The target is a winged helix-turn-helix domain-containing protein from Alphaproteobacteria, possibly one domain of a longer chain. Its site spans the helix bearing a central tryptophan and histidine, neighboring helices and loops, and the arginine-rich tail.

Target sequence: MPVPDYETMMLPVLRLFAEGATNVSACLPALKAQFGISDQEADELLPSGTMTYLSNRAHWARTYLSKAGLLSSPRRNQHVITEKGQRFLATHPARIDNTVLAQFDDFQSWVSKPRTPLDPDGRRPARR

Starting nanobody sequence: QVQLQESGGGSVQAGGSLTLSCAASGYTFDIFLMGWFRQAPGKENEGVAAIEIDDGSTTYADSVKGRFTISRDNAKDTVYLRMNSLKPEDTAIYYCASSVGPRRRESSFDYWGQGTQVTVSS

Here is the predicted structure of the unmutated complex.
């Protein structure tokens, strides 16, 4: 089955961190199994060749959850579920997406901040 | 706020070796990917090598496989590109980049170094 989009991964990723995962790489086997992702699909690289679709989309899901305050990072490349994240899971959500994340003040603050313009495919902006 | 500092560029003869370094500083907690890109005159920017910060998994462009090696230090704040068996076609400006996950694109790098020139002469 194709690798799901990053919003579809948000709830499974949050659950995996609640169950003890500390980084995205530790989540990938469970995500692959849960979504029925084949070995070939899990190994498919982004057009840039820098990372797989599976790893990239799982990292996006984790990043957005962190920006909403549902995960925090006490150390580089380590993430843990927050009290807010645990309370949110206790509501038994059916799905997490950007509409759901918009209810959190931290997420709203983050999405409204200006960011450096990026090219469409993640490459360096035009040379100087 | 992430700053990337590159070093190690220069000129070598074909068949030679160079090692590039890229140190990340500032708020590095959300970085999950670091990598090297290069741009030759008149060509598009292309990915060369990348390393996932979590588990050290690496990817390489086909044109550099077997010749280039990306690695990271124990603190995971610095990545290296060891370039062996250099060819004139490897001549380019090499850029370090890091990814924290952009809002709009799945394969975006948010932070870039200034670039370091690598020149390989025949």
């Amino acid at each position: 089955m194709p690798v799901p989009d990053y919003e579809t991964m948000m709830l499974p990723v949050l659950r995996l961190f609640a169950e003890g995962a500390t980084n995205v790489s530790a989540c990938l086997p469970a995500l692959k199994a849960q979504f029925g992702i084949s070995d070939q699909e899990a190994d498919e690289l982004l057009p840039s060749g820098t990372m797989t679709y599976l790893s990239n989309r799982a990292h996006w899901a984790r990043t957005y959850l962190s920006k909403a305050g549902l995960l925090s990072s006490p150390r580089r490349n380590q993430h843990v579920i927050t009290e807010k994240g645990q309370r949110f899971l206790a509501t038994h959500p059916a799905r997490i997406d950007n509409t759901v994340l918009a209810q959190f003040d931290d997420f709203q603050s983050w999405v409204s901040k200006p960011r450096t313009p990026l090219d469409p495919d993640g490459r360096r902006p035009a040379r100087r | 706020q992430v700053q990337l500092q590159e070093s190690g560029g220069g000129s070598v003869q074909a068949g030679g070796s160079l090692t590039l370094s890229c140190a990340a500083s500032g708020y590095t907690f959300d970085i999950f990917l670091m990598g090297w890109f290069r741009q030759a005159p008149g060509k598009e920017n292309e990915g060369v090598a990348a390393i996932e910060i979590d588990d050290g998994s690496t990817t390489y462009a086909d044109s550099v496989k077997g010749r280039f090696t990306i690695s990271r230090d124990n603190a995971k704040d610095t990545v290296y590109l060891r370039m062996n068996s250099l060819k004139p076609e490897d001549t380019a400006i090499y850029y370090c980049a890091s990814s924290v996950g952009p809002r709009r694109r799945e394969s975006s790098f948010d932070y870039w170094g200034q670039g370091t020139q690598v020149t390989v002469s025949s």

All structures here, and all verdicts on whether binding rises, falls or holds, come from computation rather than measurement. Numbering is sequential along each chain, not by an antibody scheme. Replacements are always in the binder, and each mutant is made from and compared with the template, the best design so far.

## Mutant 1

Problem: Claim: E52I+I53Q binds better than the template. Agree or disagree?

Solution: Disagree; it is predicted to bind far worse, with no reliable pose. In CDR2, Glu52 hydrogen-bonds to target Ser55 and rests against Met51, while Ile53 contacts target Asn77. Isoleucine cannot make that side-chain bond, though either replacement could be responsible.

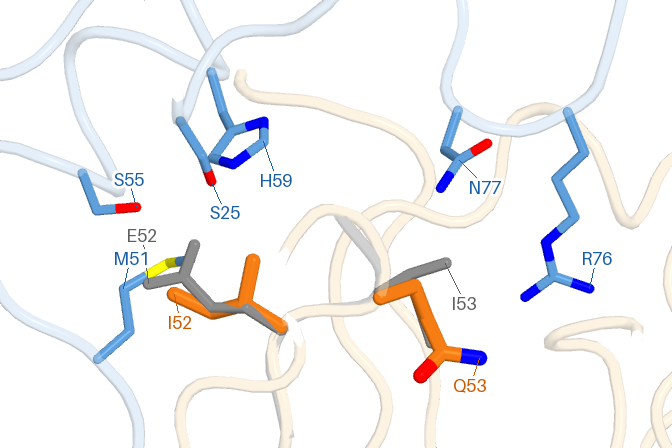
E52I+I53Q overlaid on the template pose near target Met51, Ser55 and Asn77, with old side chains gray, new ones orange and target residues blue. Here and below, any dashes link polar atoms that lie close in one sampled model; the text counts only contacts that most of the models share.

## Mutant 2

Problem: Is D54P+E106V a stronger or a weaker binder than the template?

Solution: Much weaker, by prediction, and its placement is uncertain. CDR2's Asp54 hydrogen-bonds to the backbone of target Val24 and Ser25. CDR3's Glu106 forms a salt bridge with target Arg57. Nonpolar side chains can do neither, so both losses may matter.

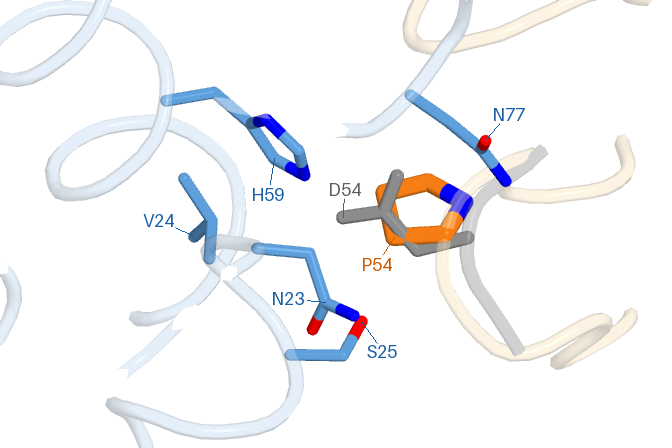
D54P overlaid on the template pose beside target Asn23, Val24 and Ser25.

## Mutant 3

Problem: Could you check whether T28L+D54G is a better binder than the template?

Solution: It is predicted to be far poorer, without a dependable pose. CDR1's Thr28 only grazes target Arg76, so Asp54 is the likelier cause: glycine has no side chain to reach the target backbone.

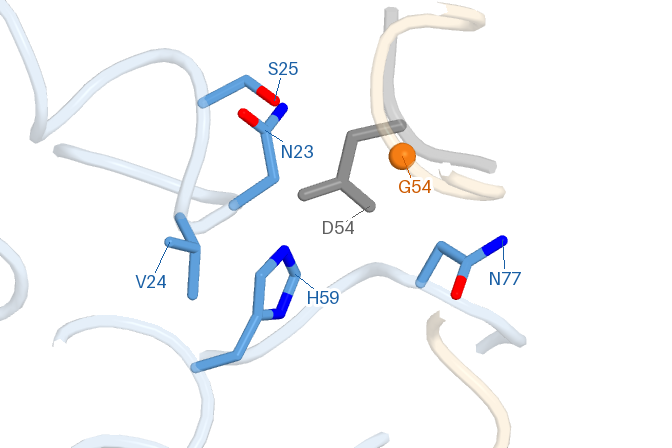
D54G beside target Asn23, Val24 and Ser25.

## Mutant 4

Problem: If D54N+R105K were built, would it beat the template?

Solution: Probably not; it is expected to fall far short, and no clear pose emerges. CDR3's Arg105 lies against target Trp60 and Pro120, and lysine keeps its charge. Asparagine keeps Asp54's shape but loses its charge, which may matter because target Val24 and Ser25 begin a helix, where exposed backbone amides favor a carboxylate.

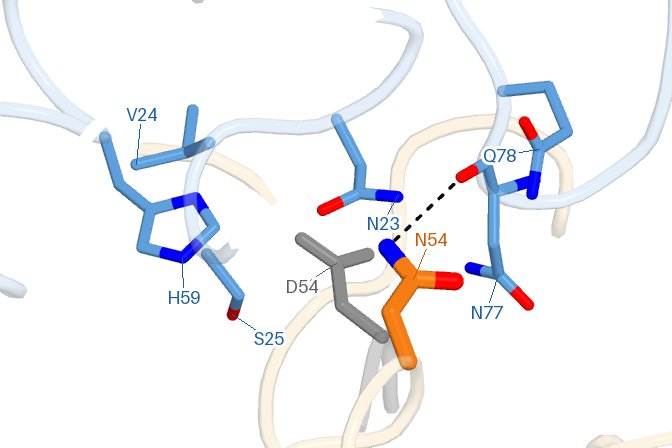
D54N near target Asn23, Val24, Ser25 and Asn77.

## Mutant 5

Problem: Claim: R103S+F109R improves on the template. Agree or disagree?

Solution: Disagree; predicted binding is far worse, with no trustworthy placement. In CDR3, Arg103 lies along target Trp110 and hydrogen-bonds to the backbone of Val111 and Lys113, while Phe109 covers target Thr50. Serine lacks the reach, and the new arginine puts charge where a ring sat; either could hurt.

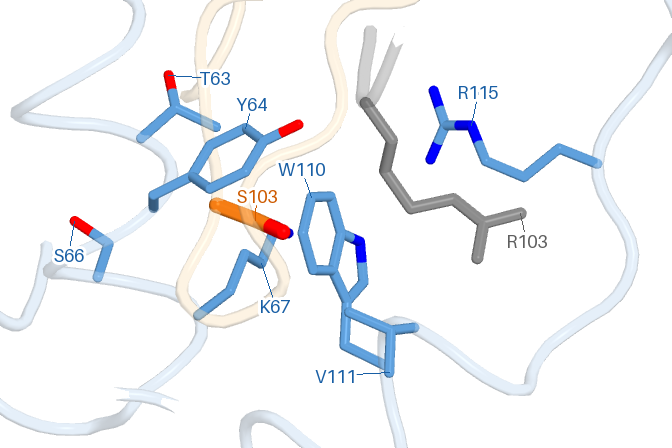
R103S overlaid on the template pose near target Tyr64, Trp110, Val111 and Arg115.

## Mutant 6

Problem: Which describes A50V+D55S, stronger or weaker than the template?

Solution: Far weaker in the prediction, which finds no convincing pose. In CDR2, Ala50 sits against target Thr50, and Asp55 hydrogen-bonds to target Ser25. Branched valine may crowd the first contact, or the shorter serine may miss the second.

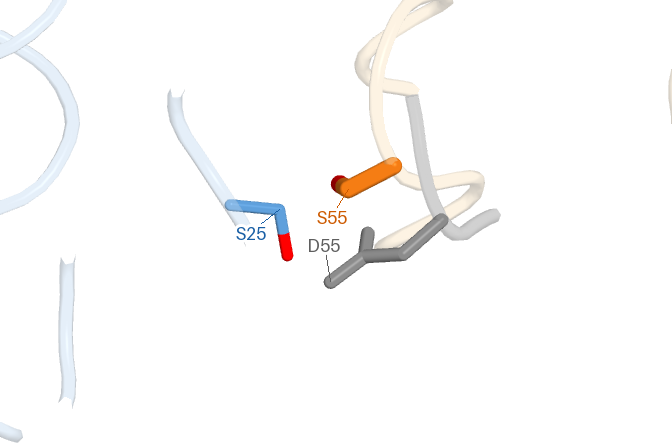
D55S beside target Ser25.

## Mutant 7

Problem: Please check T28Q+D54T: is it a better binder than the template?

Solution: No, it is computed to be much poorer, with its pose unresolved. Thr28 has only its faint contact with target Arg76 to lose. Proline, glycine, asparagine and now threonine at binder position 54 all accompany large losses, suggesting a need for aspartate, although none is tested alone.

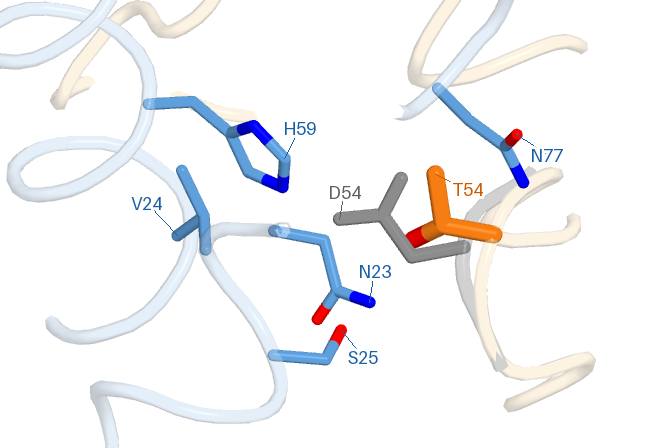
D54T overlaid on the template pose beside target Asn23, Val24 and Ser25.

## Mutant 8

Problem: Would F32Y+R103Q, once built, outperform the template?

Solution: Probably not; predicted binding drops sharply and the placement is unreliable. CDR1's Phe32 rests against target Met51 and His59, and tyrosine preserves its ring. Glutamine is shorter than Arg103 and uncharged, so it may serve the backbone carbonyls of target Val111 and Lys113 poorly.

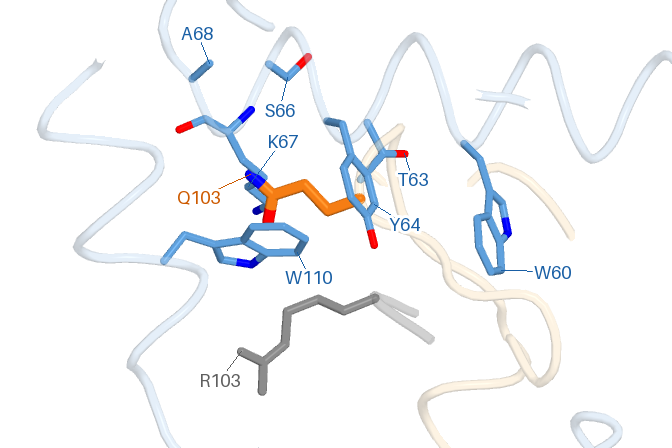
R103Q overlaid on the template pose near target Tyr64, Lys67 and Trp110.

## Mutant 9

Problem: Claim: F29H+R105K binds better than the template. Agree or disagree?

Solution: Agree; it is predicted to bind far better and becomes the template. CDR1's Phe29 simply leans on target Ser73 and Arg76. His29 keeps those contacts, adds Arg75, and hydrogen-bonds to Ser73's side chain and backbone, so a polar ring seems to suit this loop. Lys105 only brushes target Trp60. Histidine is the more plausible contributor, though it is not isolated, and lysine's presence here points toward D54N as mutant 4's problem.

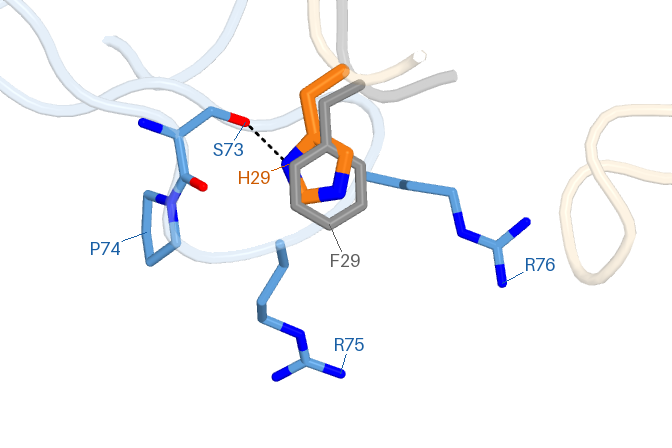
F29H beside target Ser73, Arg75 and Arg76.

## Mutant 10

Problem: Is I31L+D110L stronger or weaker than the template?

Solution: Weaker, as modelled. CDR1's Ile31 grazes target Asn77, whereas Leu31 has no lasting contact. In CDR3, Leu110 trades Asp110's light contacts with target Arg115 and Asp119 for equally light ones with Pro117 and Leu118. The binder shifts, gaining contacts with target Thr50 and Tyr53 but losing backbone hydrogen bonds to Thr63 and Tyr64, which may explain the decline.

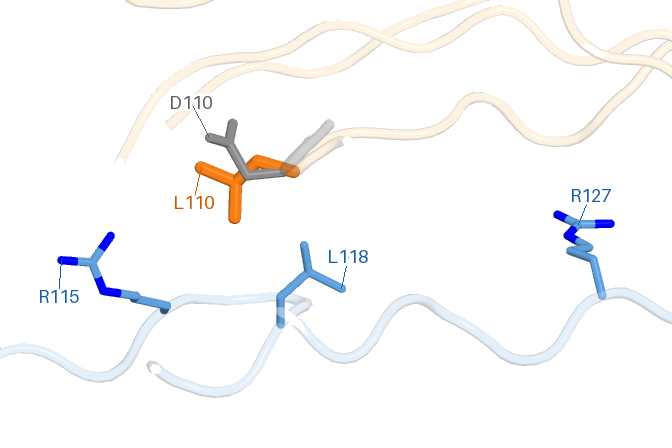
D110L near target Arg115, Leu118 and Arg127.

## Mutant 11

Problem: Could you check whether D30G+R104E is the better binder next to the template?

Solution: It is much poorer, by prediction. CDR1's Asp30 forms salt bridges with target Arg62 and Lys67 and a hydrogen bond with His79; glycine retains only a backbone bond to Arg62. CDR3's Arg104 pairs with target Asp119, whereas Glu104 merely skims Trp60 and Tyr64. Losing charge pairs in both loops probably outweighs a bond gained between binder Asp55 and target Ser25.

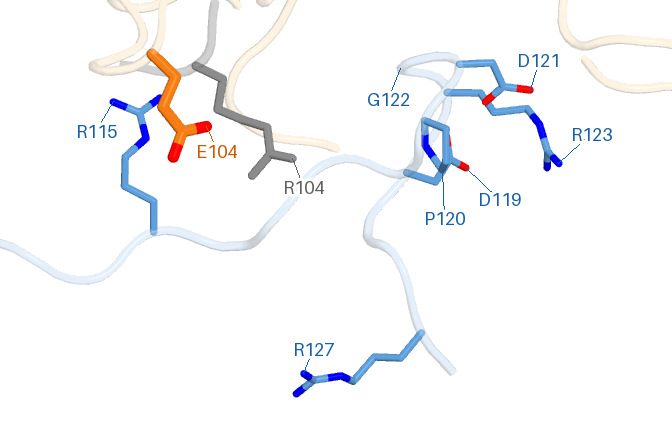
R104E near target Arg115, Asp119 and Arg123.

## Mutant 12

Problem: Assuming D30N+V100F were made, would it beat the template?

Solution: Probably not; it is expected to fall well short, with no settled pose. Neutral asparagine cannot keep Asp30's salt bridges to target Arg62 and Lys67. CDR3's Val100 bonds to target Thr63 through its backbone, and a bulky phenylalanine could disturb that close approach.

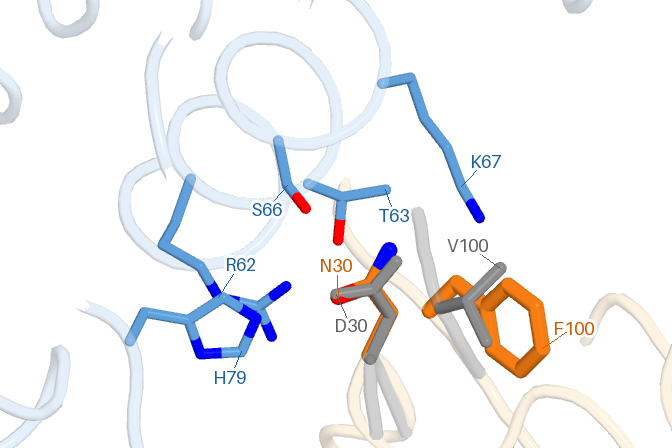
D30N+V100F overlaid on the template pose near target Arg62, Thr63 and Lys67.

## Mutant 13

Problem: Claim: Y27H+S108A surpasses the template. Agree or disagree?

Solution: Disagree; it is predicted to bind worse. In CDR1, His27 loses Tyr27's faint contacts with target Lys67 and Ser73. In CDR3, Ala108 brushes target Leu46, Ser48 and Thr50, where Ser108 has no steady partner. These marginal changes do not explain the loss.

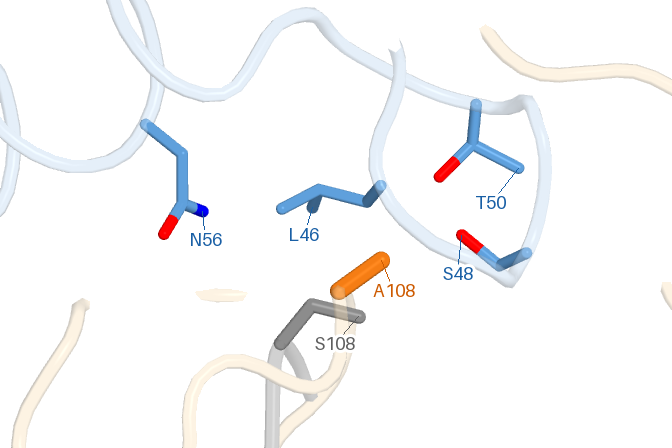
S108A near target Leu46, Ser48 and Thr50.

## Mutant 14

Problem: Which fits F32A+P102H, stronger or weaker than the template?

Solution: Far weaker, as computed, and it cannot be placed reliably. Alanine removes the ring that meets target Met51 and His59, possibly leaving a gap. Histidine changes CDR3 where Pro102 rests on target Trp60 and bonds through its backbone to Tyr64. Their effects cannot be separated.

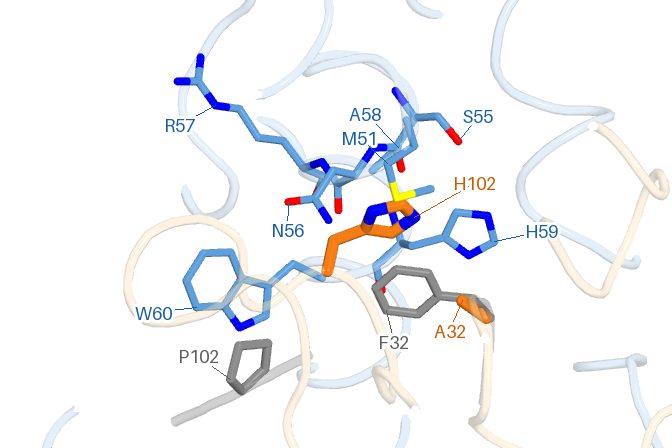
F32A+P102H overlaid on the template pose near target Met51, His59 and Trp60.

## Mutant 15

Problem: Please check F32Y+P102Q: does it bind better than the template?

Solution: Yes, it is the better predicted binder and becomes the template. Tyr32 keeps phenylalanine's contacts with target Met51 and His59 and adds hydrogen bonds to Asn56 and Trp60, a plausible benefit of its hydroxyl. Gln102 exchanges proline's contacts with target Trp60 and Tyr64 for a backbone bond to Arg115, and binder Glu106 now meets target Tyr53. The replacements share the credit. Tyrosine's fit here also casts suspicion on R103Q in mutant 8, although the backgrounds differ.

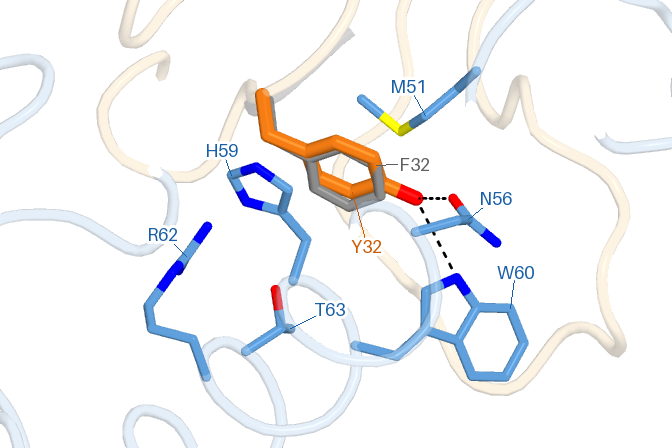
F32Y among target Met51, Asn56, His59 and Trp60.

## Mutant 16

Problem: If R103S+F109Y were built, would it outdo the template?

Solution: Probably not; predicted binding is far worse. Tyr109 hydrogen-bonds to target Thr50, which Phe109 only rests against. Ser103, however, loses arginine's hold on target Trp110, Val111 and Lys113, just grazing Trp60 and Tyr64. The binder shifts, loosening its Tyr32 and Thr59 contacts. Every mutant lacking Arg103 fares badly, implicating that loss.

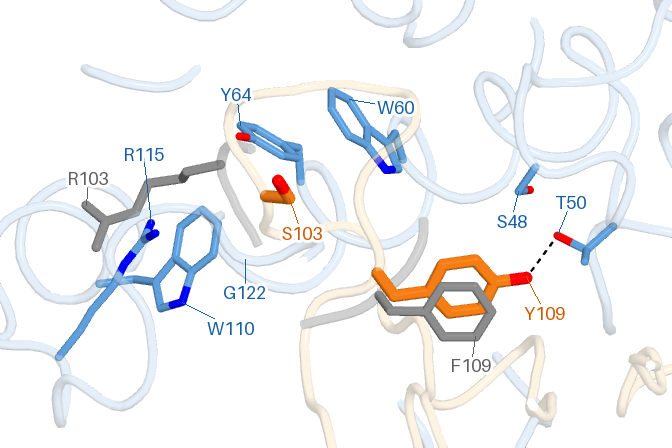
R103S+F109Y near target Thr50, Trp60, Tyr64 and Trp110.

## Mutant 17

Problem: Claim: A50S+T59L is a better binder than the template. Agree or disagree?

Solution: Disagree; predicted binding is about equal, so the template stays. In CDR2, Ser50 adds a hydrogen bond to target Thr50's backbone that alanine cannot make. Leu59 still contacts target Thr50 but loses threonine's bond to Gly49's backbone. Elsewhere, binder Phe37 and Arg104 gain contacts while Tyr32 loses one. The changes may simply cancel.

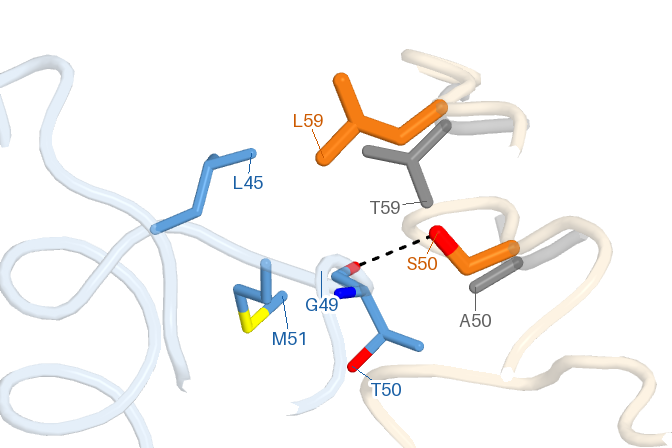
A50S+T59L beside target Gly49, Thr50 and Met51.

## What the target favors

The best design is mutant 15, carrying F29H+F32Y+P102Q+R105K. It is predicted to bind far better than the starting nanobody, with a confidently modelled interface.

Final sequence: QVQLQESGGGSVQAGGSLTLSCAASGYTHDIYLMGWFRQAPGKENEGVAAIEIDDGSTTYADSVKGRFTISRDNAKDTVYLRMNSLKPEDTAIYYCASSVGQRRKESSFDYWGQGTQVTVSS

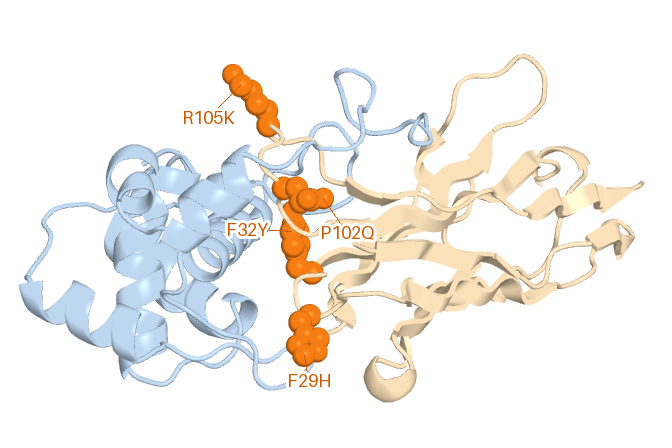
The final complex, with the target pale blue, the binder pale orange and side chains differing from the start as orange spheres.

The predictions favor rings that can also hydrogen-bond in CDR1: His29 at target Ser73, and Tyr32 among target Met51, Asn56, His59 and Trp60. They favor acidic binder side chains at Asp30, facing target Arg62 and Lys67, and at Asp54, facing the backbone of target Val24 and Ser25. In CDR3 they favor the long, basic Arg103, reaching target Trp110, Val111 and Lys113. Binder Glu52, Asp55 and Glu106 supply further polar links to target Ser55, Ser25 and Arg57.

Because replacements come in pairs, each preference is an inference. Binder positions 50 and 59 tolerate serine and leucine together, and positions 102 and 105 accept glutamine and lysine. The predictions argue against neutralizing Asp30 or Asp54, shortening Arg103, reversing the charge of Arg104, or removing the ring at position 32.